Student: The target is an arylesterase from Gammaproteobacteria: MTQKEGWVNLLAIKIKQAALPYRIVNTSISGETTHGALARFSAIISAHQPTIIIIALGGNDGLRGMPLKAMKQNLASMIKSAQSANADVLLAGMQLPPNYGRTFTQKFSNSYQQLADEYNVALLPFLLKGMDQDLTLFQPDGIHPLNSAQPIILDNVWRHLLPLLTAPQ

The starting minibinder is: MSEEEKELDALLRNWLEAFERGINRYLIIFSSDSDDDDGGEEEIDVPMPKTLEEAKKILKEYLRLRR

This is the structural model for those sequences.
Amino acid sequence: MTQKEGWVNLLAIKIKQAALPYRIVNTSISGETTHGALARFSAIISAHQPTIIIIALGGNDGLRGMPLKAMKQNLASMIKSAQSANADVLLAGMQLPPNYGRTFTQKFSNSYQQLADEYNVALLPFLLKGMDQDLTLFQPDGIHPLNSAQPIILDNVWRHLLPLLTAPQ
Amino acid sequence: MSEEEKELDALLRNWLEAFERGINRYLIIFSSDSDDDDGGEEEIDVPMPKTLEEAKKILKEYLRLRR
Repeated sequence: MTQKEGWVNLLAIKIKQAALPYRIVNTSISGETTHGALARFSAIISAHQPTIIIIALGGNDGLRGMPLKAMKQNLASMIKSAQSANADVLLAGMQLPPNYGRTFTQKFSNSYQQLADEYNVALLPFLLKGMDQDLTLFQPDGIHPLNSAQPIILDNVWRHLLPLLTAPQ
Repeated sequence: MSEEEKELDALLRNWLEAFERGINRYLIIFSSDSDDDDGGEEEIDVPMPKTLEEAKKILKEYLRLRR
């Protein structure tokens, strides 16, 4: 998959089409955990002073079976840091494959709604909504989306992001 | 005014305010879905229209494609 075909680059096209005054900084790192992202969060926020931050993290925490309490604490720290810097947050919800056990997968997914409720941030309930049952949209690992899935991901993000992009300052 | 005309007008006013005031905002994305394994901080150019005529053309097309 090339950079030009990822949903973040498709988002840039959508923002341009809507004539909105936003520049995008894509800070994404393949395989990143919430711990890794938190470690560099402050510096990135200081360097760019964003008005909106999308946090689409935690999938790798869950896939590695990392403690959910630690994941939630890291996400909460990022959300609070963003809000202290006067940025709006869009939190993107994640789900794990069912073979990780029902209790763990339910607690994992519920973490995103719990954080959104606690900190009053916008929530995309499930990043991969509408594609998770179609294995032809995933790489052979059944986990990572193909290029053909990127427009679906973009549409899910756009529905929840647009109100933030058009809100009064 | 129709609902579509009201939406176009609102989008045009939002663009005009940003253009006249020189507003330049950042959207930052933290995700684990990256094509670049070096990790990073990539700015993606998103140029705004620079004239009312360009903005109107772009926004009319945006609204048409949304239907």

Tutor: All structures and outcomes here are computed predictions about the interface, not measurements.

Student: Would I29F in the binder make the complex more or less stable?

Tutor: Less stable, by prediction. This strand position keeps its contacts with target Trp7, Val8 and Ile54 and adds Leu11 and Ile24, but other binder residues lose packing. The larger ring may displace its neighbours.

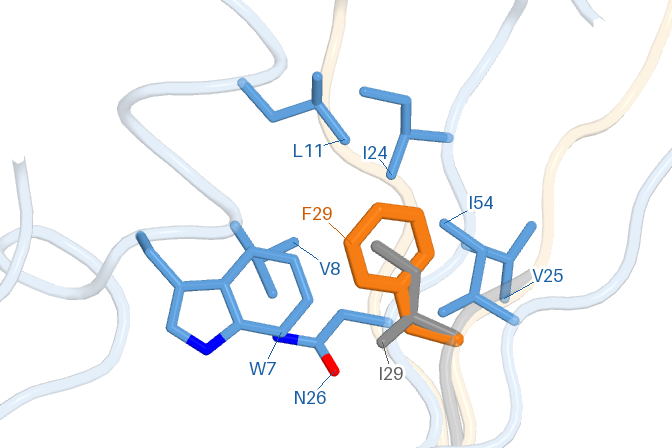
I29F near target Trp7, Val8 and Ile54, with the old side chain gray, the new orange and target residues blue. The close-ups each come from a single predicted structure, whose polar contacts are dashed; the description keeps to bonds found in a majority of the models.

Student: What happens to binding with Y26K?

Tutor: Predicted binding increases, making this the baseline. The strand's tyrosine lies against target Arg23, Val25, His48 and Pro50. Lysine keeps only His48 of these but hydrogen-bonds to it, as binder Glu43 now does, so polar contacts may outweigh the lost packing.

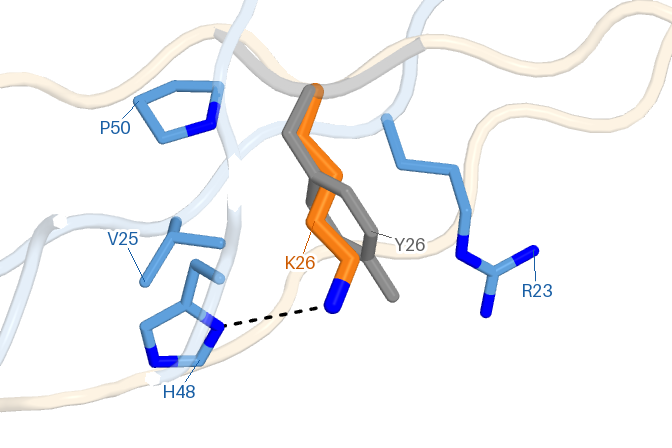
Y26K with target Arg23, Val25, His48 and Pro50.

Student: Does P47A sacrifice binding strength?

Tutor: Yes, predicted strength falls sharply. The loop proline rests on target Lys16, which alanine hardly reaches. Proline's rigidity may also hold the loop in place.

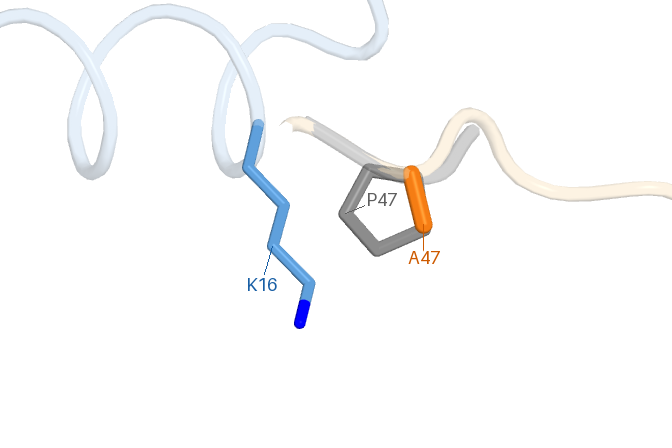
P47A beside target Lys16.

Student: Do N24A, F30I and I58K make a better binder?

Tutor: No, a far worse one in the model. At strand position 30, isoleucine trades target Thr27, Ile44 and Ile53 for Ala37 and Ile55. Binder Ala24 meets target Arg23, and position 58 shifts from target Gln17 to Ala19. Losing the aromatic ring is a plausible cause, but isn't isolated.

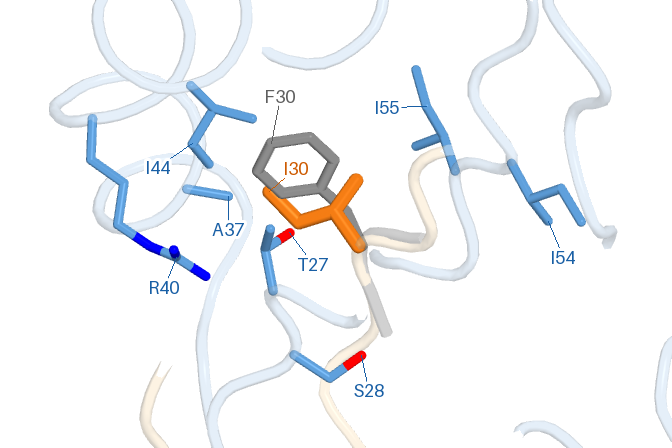
F30I among target Thr27, Ala37, Ile44 and Ile55.

Student: Would an L59I variant beat the baseline?

Tutor: Probably not; they're predicted to be even. This helix position loses target Ala18 but keeps Ala19, which apparently suffices. Leucine stays.

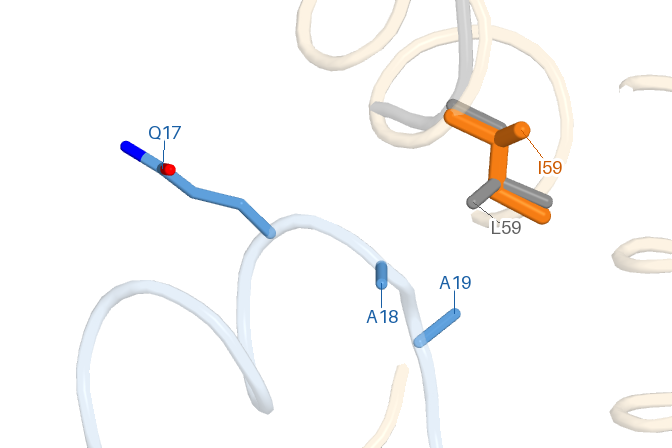
L59I beside target Ala18 and Ala19.

Student: Does I28V make the binder stick better?

Tutor: No, modelled binding stays roughly level, so the baseline stands. Valine loses target Ile44 and His48 but keeps Val25, Pro50 and the strand's backbone hydrogen bonds.

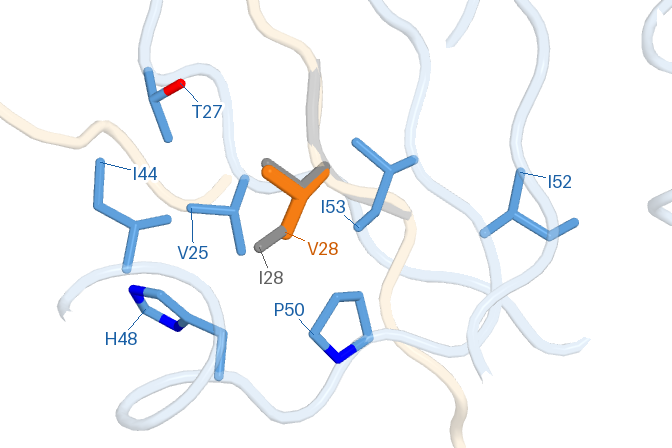
I28V with target Val25, Ile44, His48 and Pro50.

Student: Would K26E, I28M and R66Q make the complex more or less stable?

Tutor: Less stable, as computed. Binder Glu26 forms a salt bridge with target Arg23, binder Met28 adds target Thr27, and position 66 stays peripheral. Binder Glu43, however, loses its packing on target Val25 and its hydrogen bond to His48, possibly outweighing those gains.

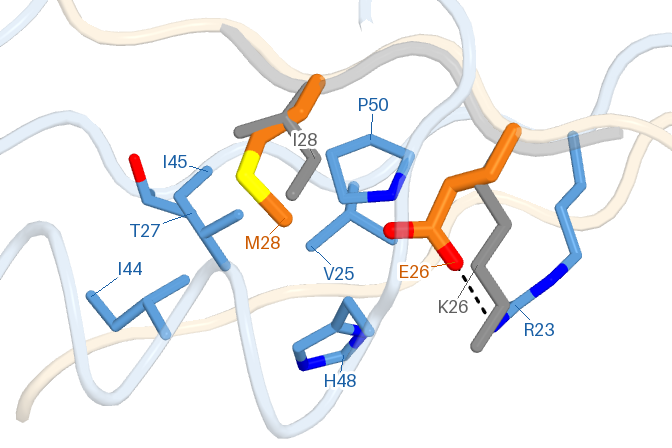
I28M and K26E with target Arg23, Thr27 and His48.

Student: What happens with S32E, D33E and E41V?

Tutor: Predicted binding increases, and all three loop mutations join the baseline. Like serine, Glu32 hydrogen-bonds to target Asn60, but it also reaches the backbone of Gly58, Gly59 and Asn60. Backbone amides suit a carboxylate, perhaps offsetting repulsion from target Asp61. Binder Val41 swaps a hydrogen bond to target His48 for packing on Thr27, while position 33 only grazes the target. The credit can't be divided.

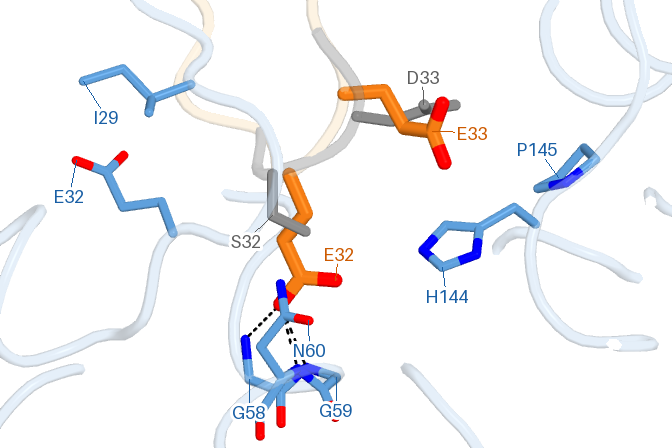
S32E and D33E with target Gly58, Gly59, Asn60 and Pro145.

Student: Do N14T, I23F and I28V sacrifice strength?

Tutor: No, predicted strength improves, and this becomes the baseline. Thr14 settles against target Leu20, Pro21 and Thr166, where asparagine makes little contact, and its helix gains hydrogen bonds to the target's tail. Binder Phe23 keeps target Pro21 and adds a backbone hydrogen bond to Arg23. I28V sheds the same contacts as in its neutral single variant, so the other two probably supply the gain.

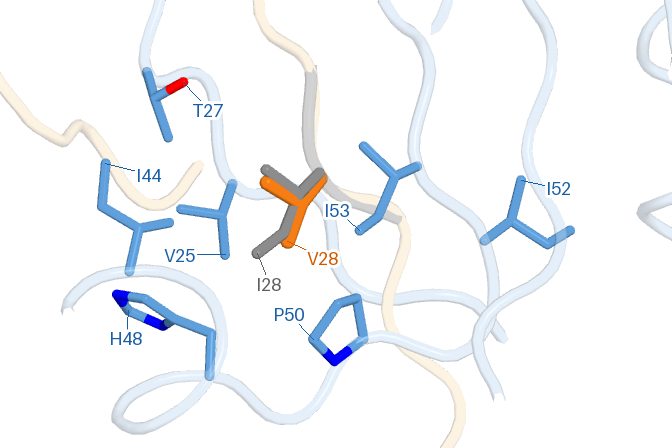
I28V near target Val25, Pro50 and Ile52.

Student: Do D37E, I44V and M48K make a better binder?

Tutor: No, the prediction is worse. Among these loop positions, 37 loses a faint contact, 44 still holds target Ile24, and 48 stays on target Pro21. The new lysine sits near target Arg23, so charge repulsion may contribute.

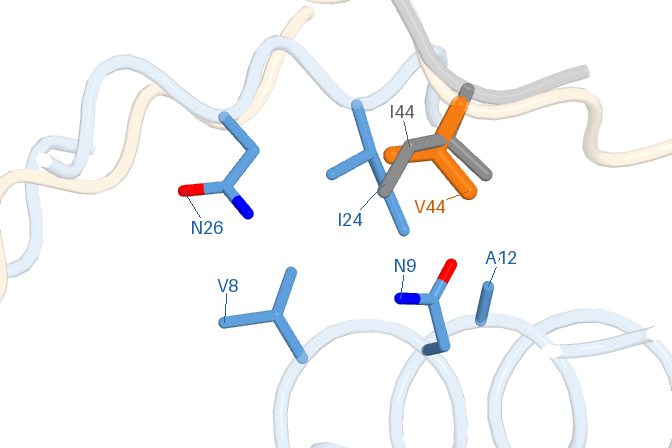
I44V with target Ala12, Ile24 and Asn26.

Student: Would a variant with R13N, V28I and I44V beat the baseline?

Tutor: Probably not; it's predicted to fall far short. Asn13 loses arginine's hydrogen bond to the backbone of target Thr166. Position 28 regains target Ile44 and His48, and binder Val44 keeps its contacts. The lost bond is a suspect, though not isolated.

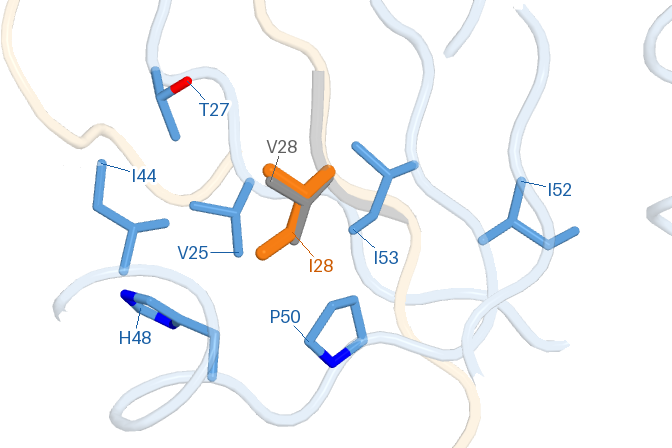
V28I with target Val25, Ile44 and His48.

Student: Does I44V alone make the binder stick better?

Tutor: No, computed binding is far worse. Valine touches target Ala12 and Ile24 but loses the backbone hydrogen bond to Ile24. This mutation could underlie both preceding losses, yet the bond survives in those, so contacts don't fully explain it.

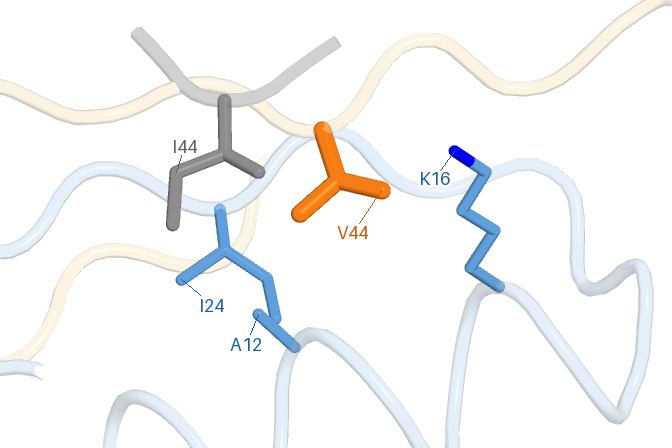
I44V near target Ala12, Lys16 and Ile24, with the old binder laid onto the new pose.

Student: Would S31Q, E43M and V46G make the complex more or less stable?

Tutor: Much less stable, by prediction. Gln31 trades a side-chain hydrogen bond with target Ser28 for one with Trp7, and position 43 exchanges target His48 for Arg23. Glycine loses all of valine's packing on target Ala12, Lys16 and Ile24 and may loosen the loop, making it a likely contributor.

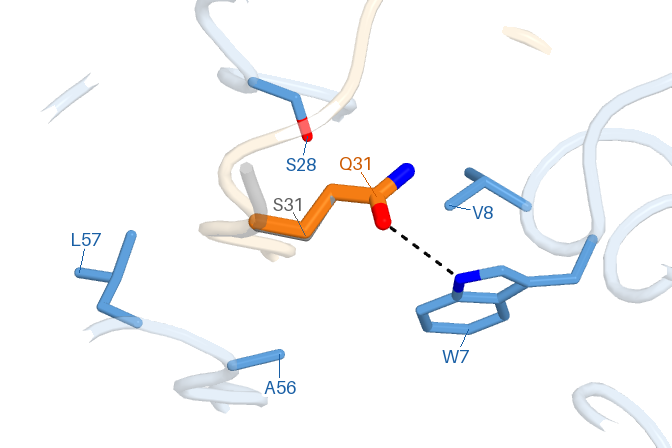
S31Q with target Trp7 and Ser28.

Student: What happens with D37E alone?

Tutor: Predicted binding stays put, as does the baseline. Aspartate only brushes target Ser30 and glutamate has no lasting contact, so little seems at stake.

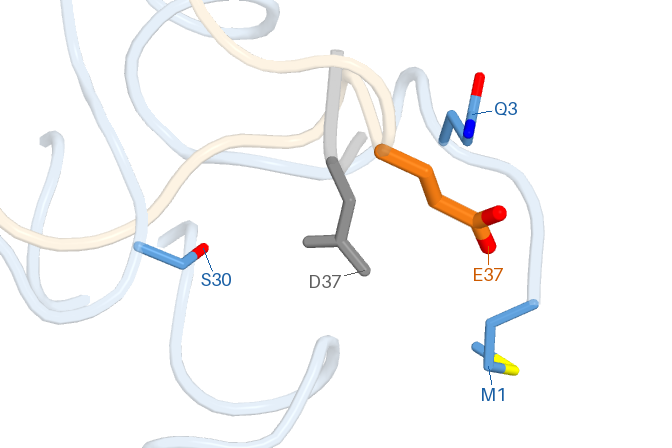
D37E with target Met1, Gln3 and Ser30.

Student: Do E7M, L11I and E32Q sacrifice strength?

Tutor: Yes, a great deal in the model. In the first helix, position 7 keeps target Leu162, while position 11 loses target Ala18. Binder Gln32 still bonds to the target backbone at Gly58 through Asn60, but loses the bond to Asn60's side chain. A neutral amide may suit that site less, though the mutations aren't separated.

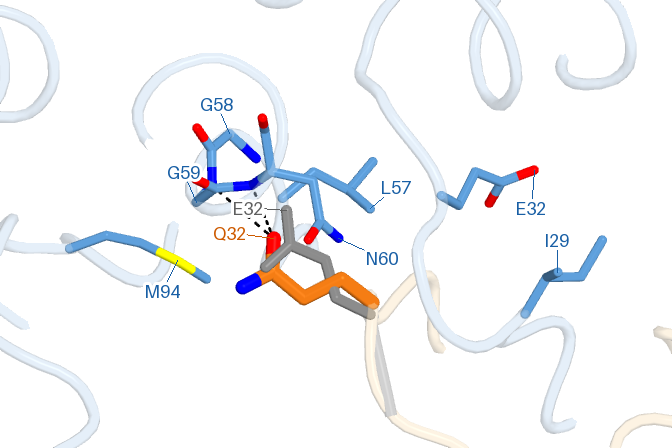
E32Q with target Gly58, Gly59, Asn60 and Met94.

Student: Do L27M, S34P and L59R make a better binder?

Tutor: No, a far worse one, as predicted. Strand position 27 swaps target Ile24 for Tyr22, and position 59 leaves target Ala18 and Ala19, a nonpolar patch ill suited to arginine. Binder Pro34 loses a backbone hydrogen bond to target Ser30. Any of these could contribute.

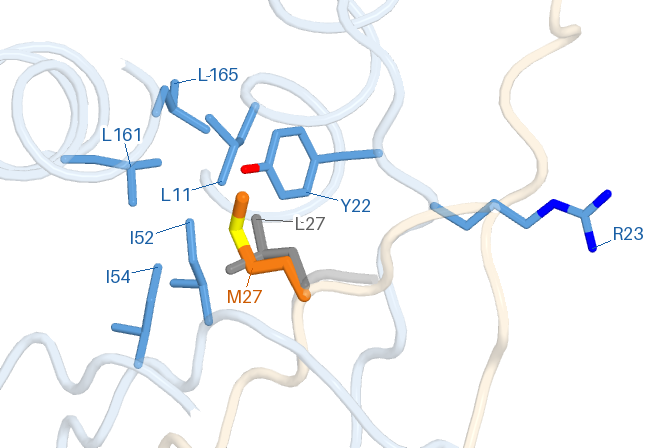
L27M among target Tyr22, Ile52, Ile54 and Leu161.

Student: Would an L27W variant beat the baseline?

Tutor: Probably not; it's expected to fall far short. Leucine fits among target Ile24, Ile52, Ile54 and Leu161. With tryptophan the binder can't be placed reliably, so overcrowding is only an inference.

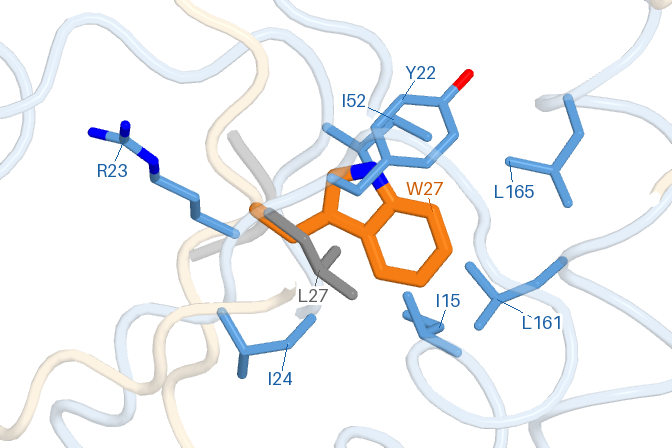
L27W with target Ile24, Ile52 and Leu161.

Student: Do D36L, I58S and L65D make the binder stick better?

Tutor: No, predicted binding worsens. In the second helix, Ser58 gives up isoleucine's packing on target Ala19. Binder positions 36 and 65 have little contact before or after, which tentatively points to I58S.

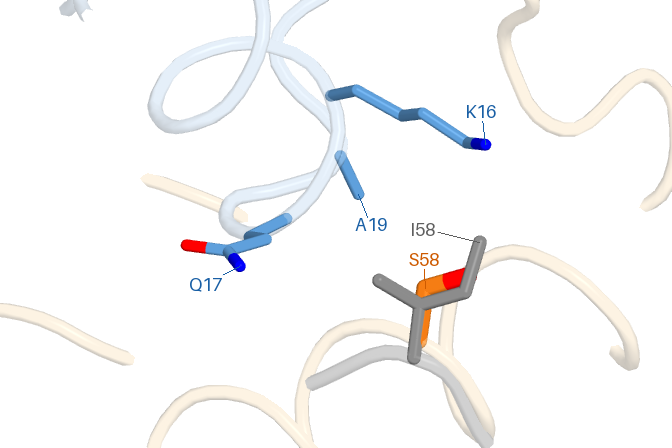
I58S near target Lys16, Gln17 and Ala19.

Student: Would L27E, F30W and L59Q make the complex more or less stable?

Tutor: Far less stable, by prediction, with no trustworthy arrangement to read contacts from. All three original residues lie against nonpolar target side chains. Burying a charge at binder position 27, enlarging 30 and making 59 polar could each hurt.

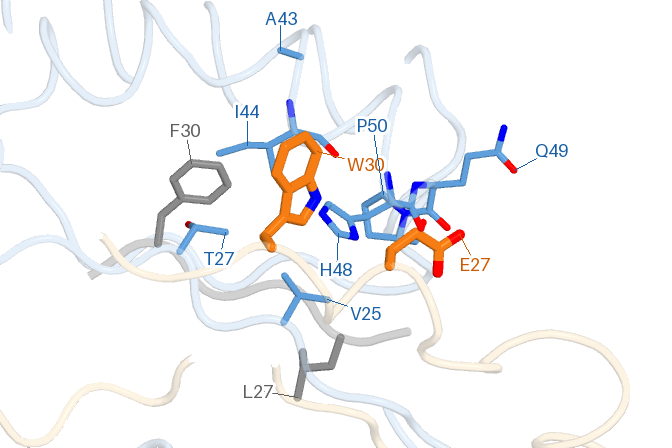
F30W and L27E with target Val25, Thr27, Ile44 and His48, with the variant laid onto the earlier design's pose.

Student: Which design is best overall?

Tutor: The one carrying N14T, I23F, Y26K, I28V, S32E, D33E and E41V. It has a confidently modelled interface and is predicted to bind far better than the start: MSEEEKELDALLRTWLEAFERGFNRKLVIFSEESDDDDGGVEEIDVPMPKTLEEAKKILKEYLRLRR

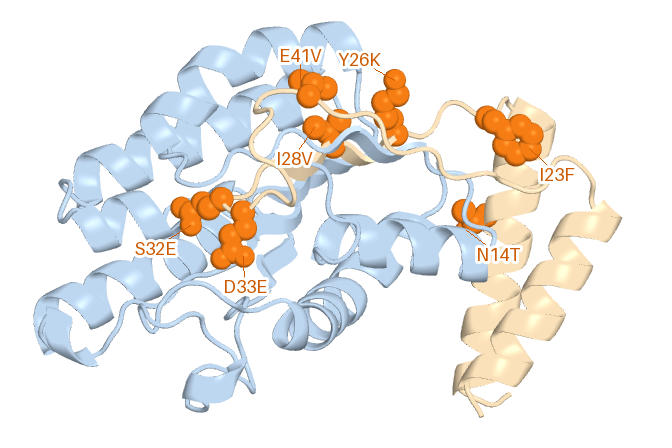
The final complex, with the target pale blue, the binder pale orange and side chains that differ from the start as orange spheres.

Student: What does this target want from a binder?

Tutor: The predictions favor a strand at binder positions 26 to 30, hydrogen-bonded between target segments 23 to 27 and 51 to 56. Along it they prefer lysine at 26, leucine at 27, valine or isoleucine at 28, isoleucine at 29 and probably phenylalanine at 30.

In the binder's loops they favor Ile44 against target Ile24, and proline at 47 against target Lys16. Combined variants also suggest valine at 46, glutamate at 32 facing the target's backbone, threonine at 14 and phenylalanine at 23 around target Pro21, and nonpolar residues at 58 and 59 over target Ala19.

They disfavor aromatic bulk at binder positions 27 and 29, trimming 44 or 47, and probably charges against nonpolar patches. Added contacts alone don't ensure better predicted binding, since a mutation can cost its neighbours theirs.